# Changing a minibinder against a thaumarchaeote restriction endonuclease

The target is a restriction endonuclease from a Marine Group I thaumarchaeote.

Target sequence: MKEEQLFDPMIAYLEKEGYSILEQHRGHEHGTDIVATKDGHKFLLELKGDPSDIAWFGALIYQIMKNIDGTSSDKYILVVSENYRKYAARCRFPLQKLSIMVYIVNENGVELFF

Starting binder: NEEEEEEEEEEELEEFIEELEEEGKTKKARTLRFLLKIKKELFKEIRKSPPGSKKAEILKAQLEVINILIEEYKNQ

Structure prediction before any mutation:
Amino acid sequence: MKEEQLFDPMIAYLEKEGYSILEQHRGHEHGTDIVATKDGHKFLLELKGDPSDIAWFGALIYQIMKNIDGTSSDKYILVVSENYRKYAARCRFPLQKLSIMVYIVNENGVELFF
Amino acid sequence: NEEEEEEEEEEELEEFIEELEEEGKTKKARTLRFLLKIKKELFKEIRKSPPGSKKAEILKAQLEVINILIEEYKNQ
Repeated sequence: MKEEQLFDPMIAYLEKEGYSILEQHRGHEHGTDIVATKDGHKFLLELKGDPSDIAWFGALIYQIMKNIDGTSSDKYILVVSENYRKYAARCRFPLQKLSIMVYIVNENGVELFF
Repeated sequence: NEEEEEEEEEEELEEFIEELEEEGKTKKARTLRFLLKIKKELFKEIRKSPPGSKKAEILKAQLEVINILIEEYKNQ
């Protein structure tokens, strides 16, 4: 699934799970791809779709990690297409240390991977 | 020590990248150079951080992610 195709399933999932969508930035728009709130917490979501590329996965994680300084209460979510599953799986342990949640979006829906 | 080990890893990776460039594997070399740049920046920030701090632990987890991706891509 291309990145643009991830948005609508993910937004529908978030709304069903009780999130409120504050912002979304599609295509070449600047800013965090999706900003949402739930239970008084702000969630910053970065979406990446096909083609899968390990350099893009690394750049995506680096962009998120630069904002984690230990002083913010913001929460971070990666939303990736099925073809990124293998890279997310390889990085599970350190990503969990960073409290980064990972969702996978495919033809069957949205899966909380960890 | 950790600084010497990191410098050694960075030099070995740089040499690997130079070999790729000589072999004409430009895309793979460019990707690894990008990851190496991140690796260097992360280690630099670790050195600036108080040892054992939460900031240092966060940066070390970030470096662990980057090192995993470097190894995964080297073997593709």

Every structure here is computed, and every gain or loss in binding is a model's prediction about the interface rather than a measurement.

1. What happens when E64R reverses the charge of a binder glutamate on helix 3 that rests on target P94 and forms a salt bridge with target K97? The mutant comes out behind the starting design in the prediction. It has no reliable pose, probably because attraction to the lysine turns into repulsion.

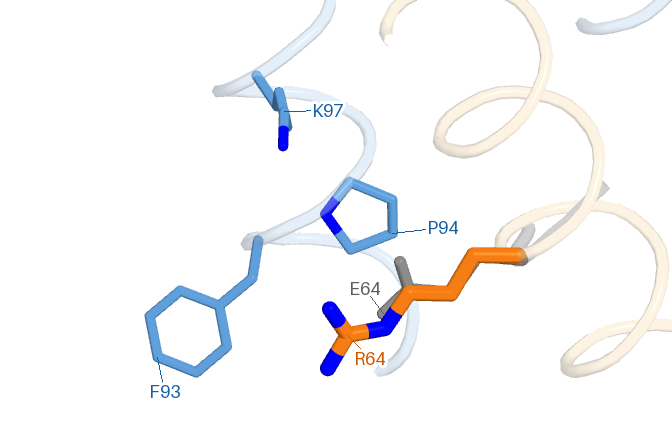
E64R beside target F93, P94 and K97, with the old side chain gray, the new one orange and target residues blue. Dashes in these pictures mark polar contacts in a single prediction; the text goes by what most predictions agree on, which may be fewer bonds.

2. How does E64T/V65D fare, removing that glutamate and putting an acid where the binder's valine meets target I61, C91, P94 and L95? It falls far behind, and the model cannot place it with confidence. Burying a charge among nonpolar residues is likely costly, though the missing salt bridge may share the blame.

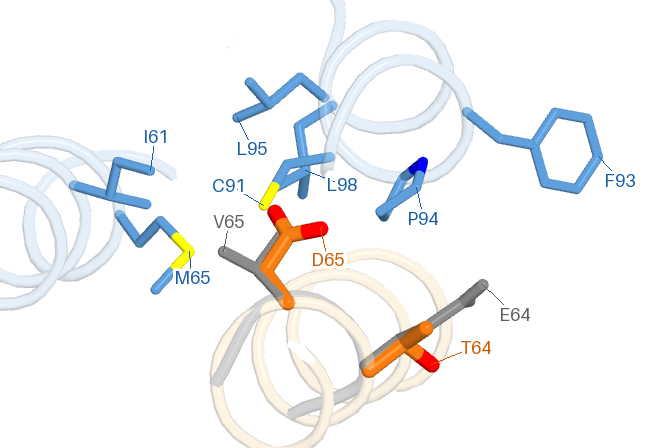
E64T/V65D laid onto the earlier design's pose, near target I61, C91, P94 and L95.

3. What of T31I/L42M/I58F/I66V? On helix 2, T31 touches target A55 and L42 touches target Y62; on helix 3, I58 meets target I68 and L98, while I66 grazes target G58. The prediction puts this mutant far behind. Phenylalanine may be too bulky, but without a dependable pose no change can be singled out.

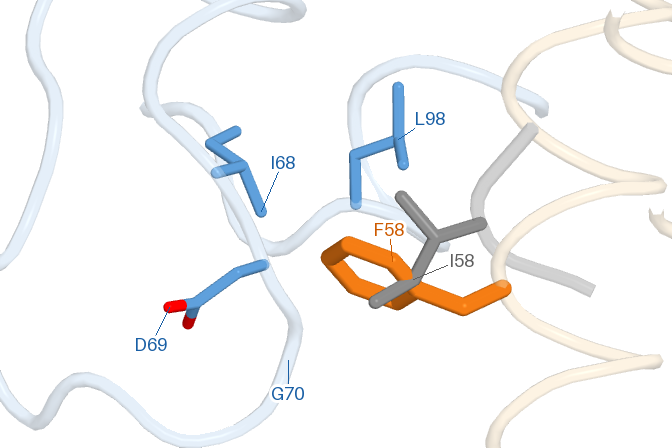
I58F with target I68, D69, G70 and L98.

4. Does I68L matter, moving a branch in the helix 3 side chain that lies against target R90, C91 and P94? The mutant comes out about level, so the starting design remains the running best. Leucine keeps the same partners, suggesting that this patch accepts either shape.

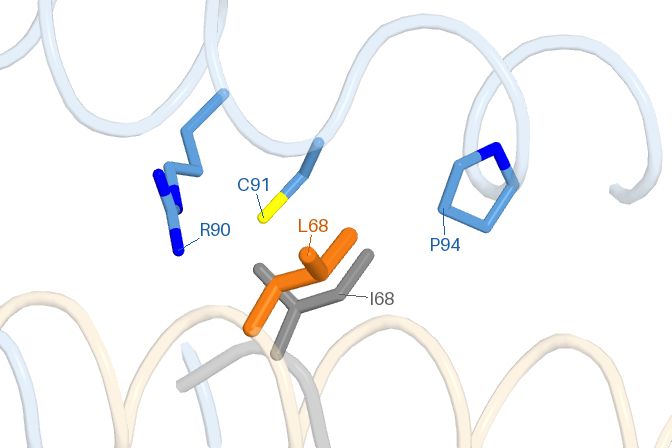
I68L against target R90, C91 and P94.

5. What does an aromatic ring do at the binder's tail, where Q76F replaces a glutamine that only brushes target Y87? This mutant lands behind. Its placement is uncertain, and so faint an original contact does not explain the loss.

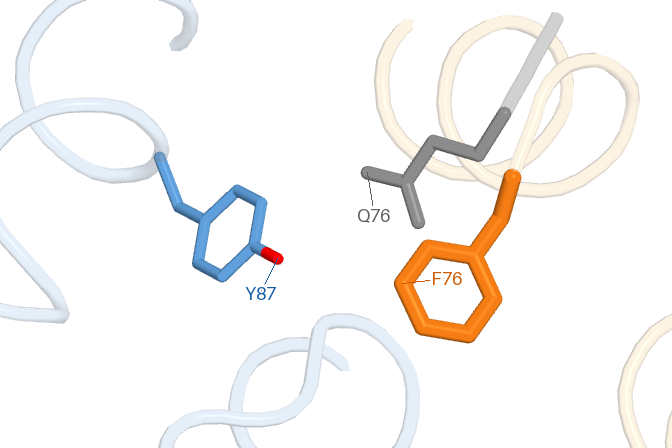
Q76F near target Y87.

6. How does helix 3 take I58L/E64R/L69F/E72D? Besides I58 on target I68 and L98 and E64 on target P94 and K97, this alters L69, set against target I54, F57 and C91, and E72, which touches target I54 and pairs with target R90. The mutant trails in the prediction, with no settled pose. E64R loses ground alone and may be explanation enough, leaving the other changes unresolved.

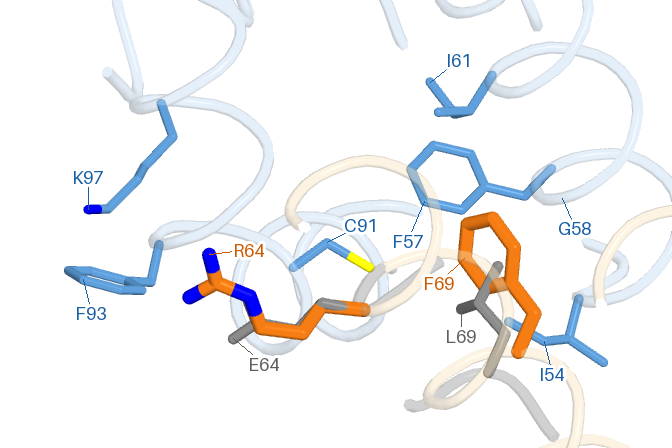
E64R/L69F with target I54, F57, C91 and K97.

7. What follows from E41V/V65W, which replaces a helix 2 glutamate skimming target Y62 and the valine surrounded by target I61, C91, P94 and L95? The mutant drops far behind and cannot be placed reliably. Tryptophan is hydrophobic but probably too large for the space, although its effect is not separated from that of E41V.

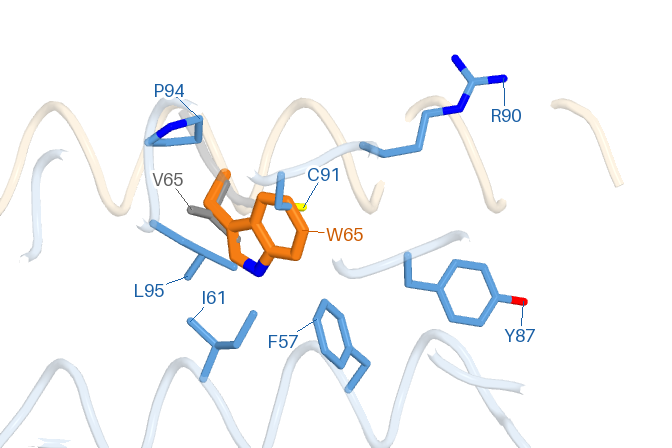
V65W laid onto the earlier design's pose, among target F57, I61, C91, P94 and L95.

8. And E64K/Y73F, which sets a lysine where glutamate pairs with target K97 and takes the hydroxyl off a helix 3 tyrosine touching target I54? It comes out far behind, again without a trustworthy pose. As with arginine, a positive charge facing the target's lysine is the likely trouble.

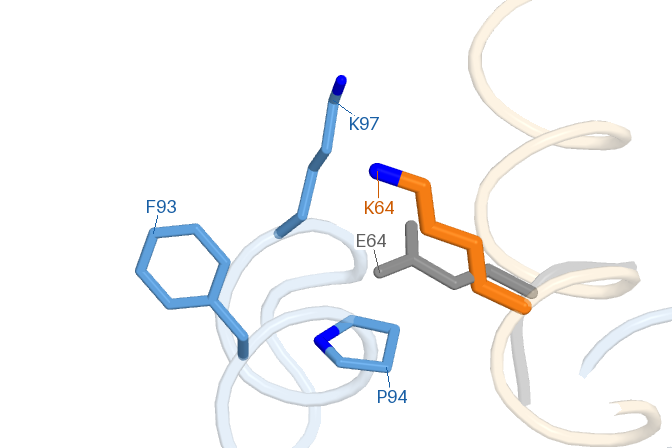
E64K beside target F93, P94 and K97.

9. Where does S49N/Q62T lead? Binder S49 sits in a loop with no lasting target contact, while Q62, on helix 3, touches target M65 and L98 and hydrogen-bonds to the M65 backbone. The mutant comes out far ahead in the prediction and becomes the running best. T62 lies against target Y62 and M65, binder E45 gains a hydrogen bond to that tyrosine, and binder L59 and L69 reach target M65 and Y87 respectively, though binder I58 leaves target I68. The shorter threonine plausibly lets both helices settle differently, but a contribution from S49N cannot be excluded.

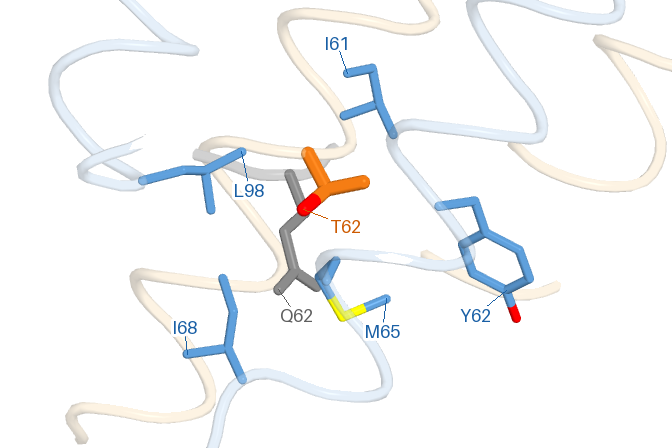
Q62T among target I61, Y62, M65, I68 and L98.

10. What comes of T31V/E64Y, given that T31 now only grazes target I54 and A55, while E64 still meets target P94 and K97? The mutant falls behind the new running best. Tyrosine lies on target F93 and P94 but cannot form the salt bridge; binder A61 also loses target K97, and E45 its bond to target Y62. The ring's packing apparently does not repay those losses.

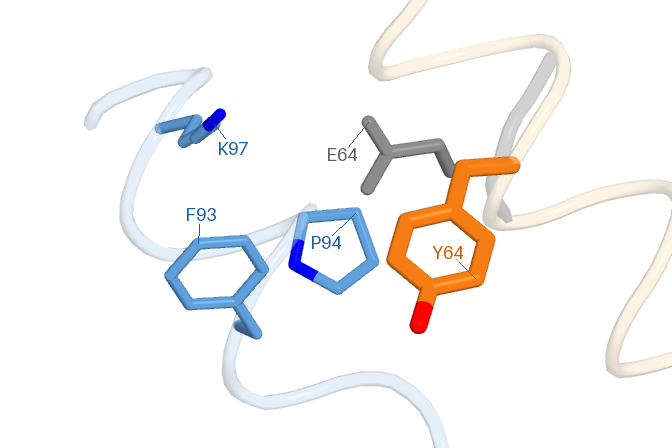
E64Y with target F93, P94 and K97.

11. What if T62Q/E72D restores glutamine where threonine touches target Y62 and M65, and shortens the glutamate that lies on target I54 and Y87 and pairs with target R90? The prediction leaves it far behind. D72 keeps the salt bridge but loses the other partners. Q62 trades target Y62 for L98, and binder E45 loses its hydrogen bond. This supports a short residue at binder position 62, though both changes may cost something.

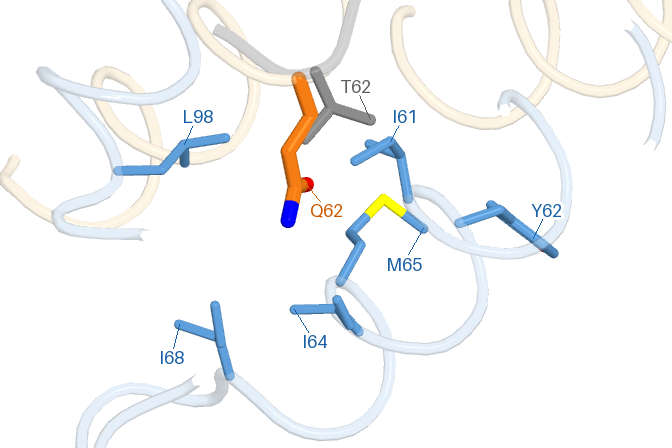
T62Q among target I61, Y62, M65, I68 and L98.

12. How does the start of helix 3 respond to K54P/K55R, where K54 touches target G70 and K55 has no regular partner? Predicted binding hardly moves, and neither change is kept. Proline gives up the contact while arginine hydrogen-bonds to the backbone of target M65, so the effects may cancel, or both may be small.

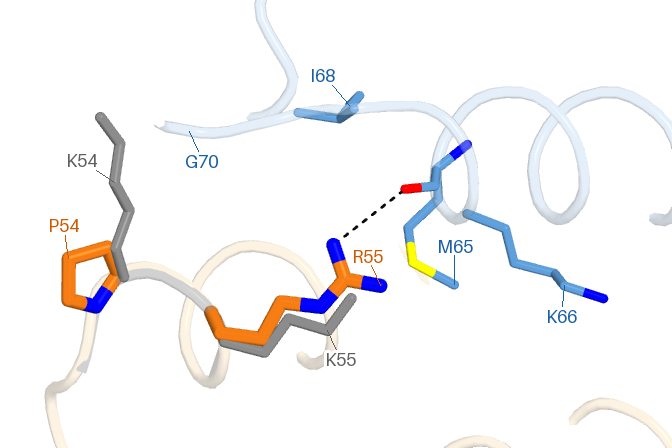
K54P/K55R near target M65, K66, I68 and G70.

13. What about I38V/E72P, trimming a helix 2 contact with target Y62 and replacing the glutamate that spans target I54, Y87 and R90? This one comes out behind. V38 still reaches the tyrosine, but P72 merely brushes the arginine. The lost salt bridge and packing are likely causes, along with proline's tendency to disturb a helix.

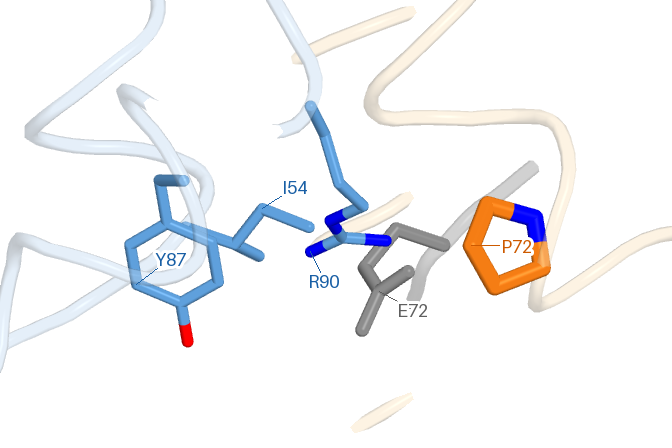
E72P beside target I54, Y87 and R90.

14. How do the changes in L42I/K55S/L69I/Y73F add up? Binder L42 touches target Y62, K55 has no stable contact, L69 meets target I54, F57, Y87 and C91, and Y73 rests on target I54. Together they put the mutant far behind. I42 and F73 keep their partners, but I69 loses target Y87 and C91, binder V65 also leaves that cysteine, and the hydrogen bond to target Y62 passes from binder E45 to E41. Isoleucine branches close to the backbone and may shift the helices, though no change is tested alone.

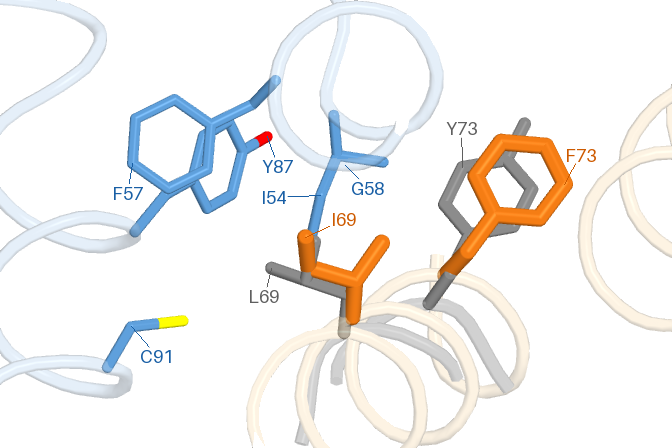
L69I/Y73F with target I54, F57, G58, Y87 and C91.

15. Do the hydroxyls removed by T31A/Y73F count, with T31 skimming target I54 and A55 and Y73 lying on target I54? The prediction is about even, and the running best stands. F73 holds the same contact and A31 still grazes target A55, so neither hydroxyl seems essential. That also makes Y73F a less likely culprit in the earlier mutants carrying it.

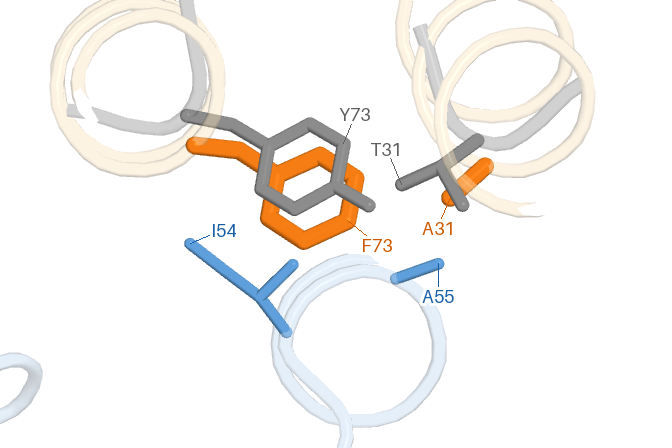
T31A/Y73F beside target I54 and A55.

16. What is the effect of I38V/A61E/T62S/L69V? It shortens I38 on target Y62, T62 on target Y62 and M65, and L69 on target I54, F57, Y87 and C91, and replaces a helix 3 alanine lying against target K97 and L98. The mutant ends up far behind, with no convincing pose. Glutamate may not fit the alanine's space, or the combined trimming may remove too much packing.

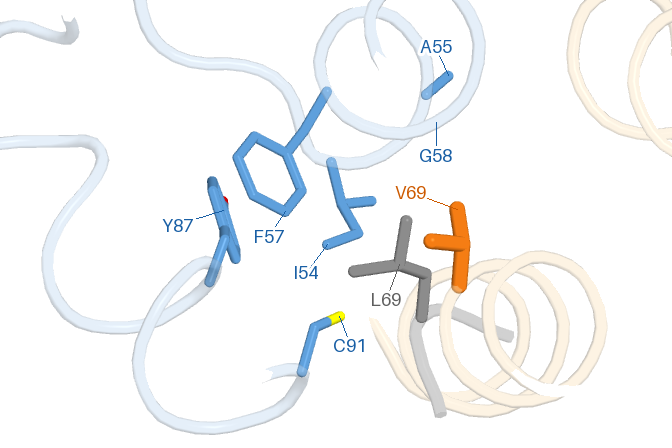
L69V among target I54, F57, G58, Y87 and C91.

17. What does V65A do, shrinking the valine that faces target I61, C91, P94 and L95? It comes out ahead in the prediction and becomes the running best. Alanine retains all those partners except L95, while binder L35 gains target A55 and binder E72 adds packing against target R90. Here the change is isolated: a small nonpolar residue probably lets the helix seat more comfortably, which also fits the poor showing of the aspartate and tryptophan mutants.

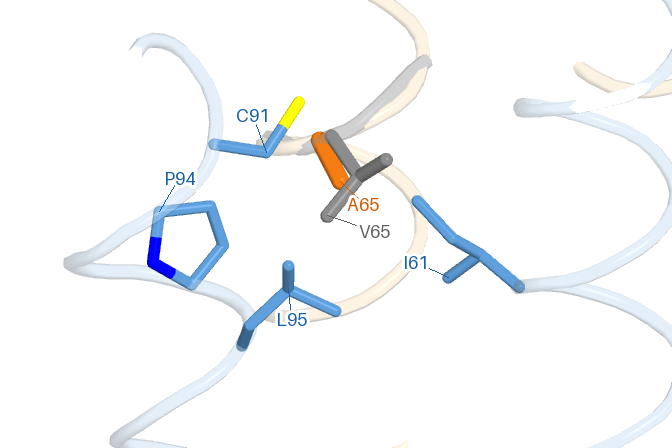
V65A facing target I61, C91, P94 and L95.

18. How does this design take F34Y/L69V, when F34 on helix 2 covers target A55 and A59, and L69 meets target I54, F57, Y87 and C91? It comes out roughly level and is not carried forward. Y34 only skims target A59, V69 sits on target I54 and G58, and binder Y73 picks up target A55. New contacts may offset lost ones; at least in this setting, binder position 69 tolerates a smaller, branched residue.

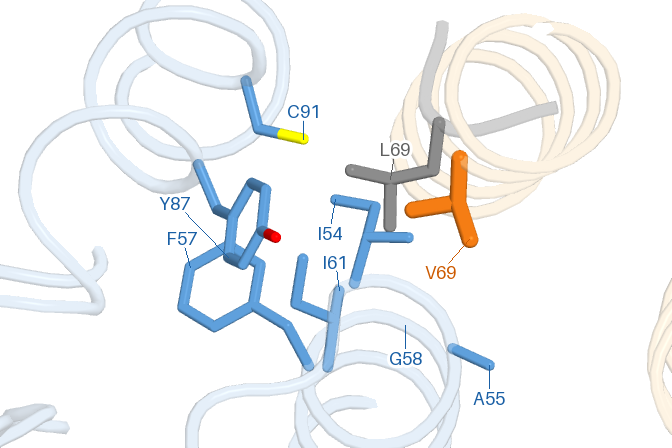
L69V with target I54, A55, F57, G58, Y87 and C91.

19. Where does E8K/T31N/F34M/Y73A land? Binder E8, on helix 1, makes no consistent target contact, T31 grazes target I54 and A55, F34 covers target A55 and A59, and Y73 touches target I54. The mutant moves ahead in the prediction and becomes the running best. N31 rests against target I54 and A55, M34 keeps target A55, and A73 keeps target I54. Binder R30 gains a salt bridge with target D53 and Q76 a hydrogen bond with target Y87, while E72 loses its packing on target R90. Removing the bulky rings may let those polar pairs form, but the credit belongs to the set.

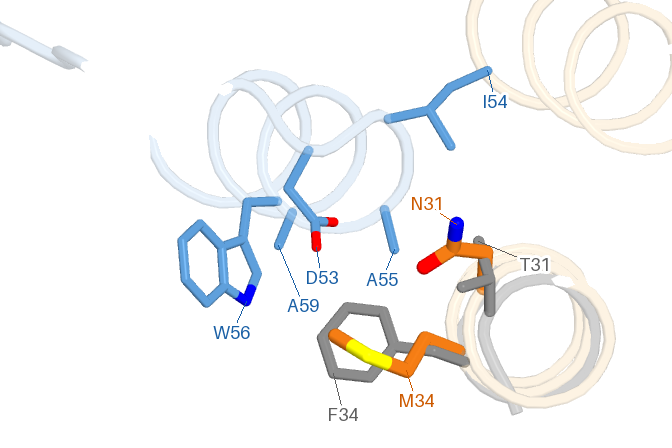
T31N/F34M near target D53, I54, A55, W56 and A59.

The best design overall carries E8K/T31N/F34M/S49N/Q62T/V65A/Y73A. It comes out far ahead of the start in the prediction, with a confidently modelled interface.

Final binder: NEEEEEEKEEEELEEFIEELEEEGKTKKARNLRMLLKIKKELFKEIRKNPPGSKKAEILKATLEAINILIEEAKNQ

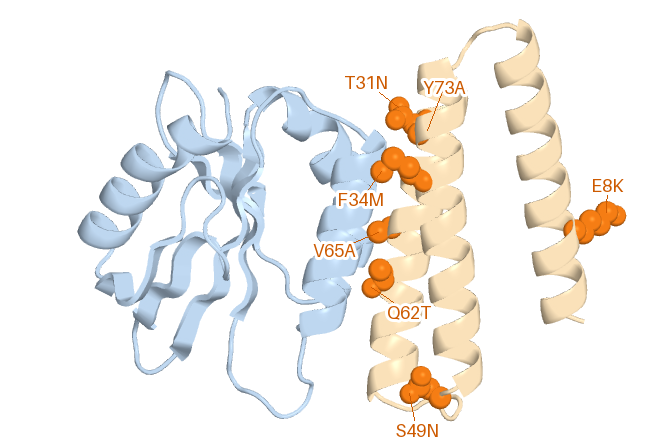
The whole final complex, with the target pale blue, the binder pale orange and side chains that differ from the start as orange spheres.

So what does this target want from a binder? The predictions favor a helix lying along its largely nonpolar surface, with small side chains in the middle: binder A61 against target K97 and L98, T62 against target Y62 and M65, and A65 against target I61, C91 and P94. Larger aliphatic residues flank them at binder positions 58, 68 and 69, with some freedom of shape at 68 and 69. From helix 2, binder I38 and L42 pack against target Y62 and E45 hydrogen-bonds to it; each mutant seen to lose that bond falls behind.

Around this core, the predictions favor matched charges, with binder E64 opposite target K97, E72 opposite target R90 and R30 opposite target D53. Aromatic rings appear unnecessary at binder positions 34 and 73. The clearest things to avoid are a positive charge at binder position 64 and phenylalanine at 76. Mutants with several changes also argue against charge or bulk at 61 and 65, glutamine at 62, and aspartate or proline at 72.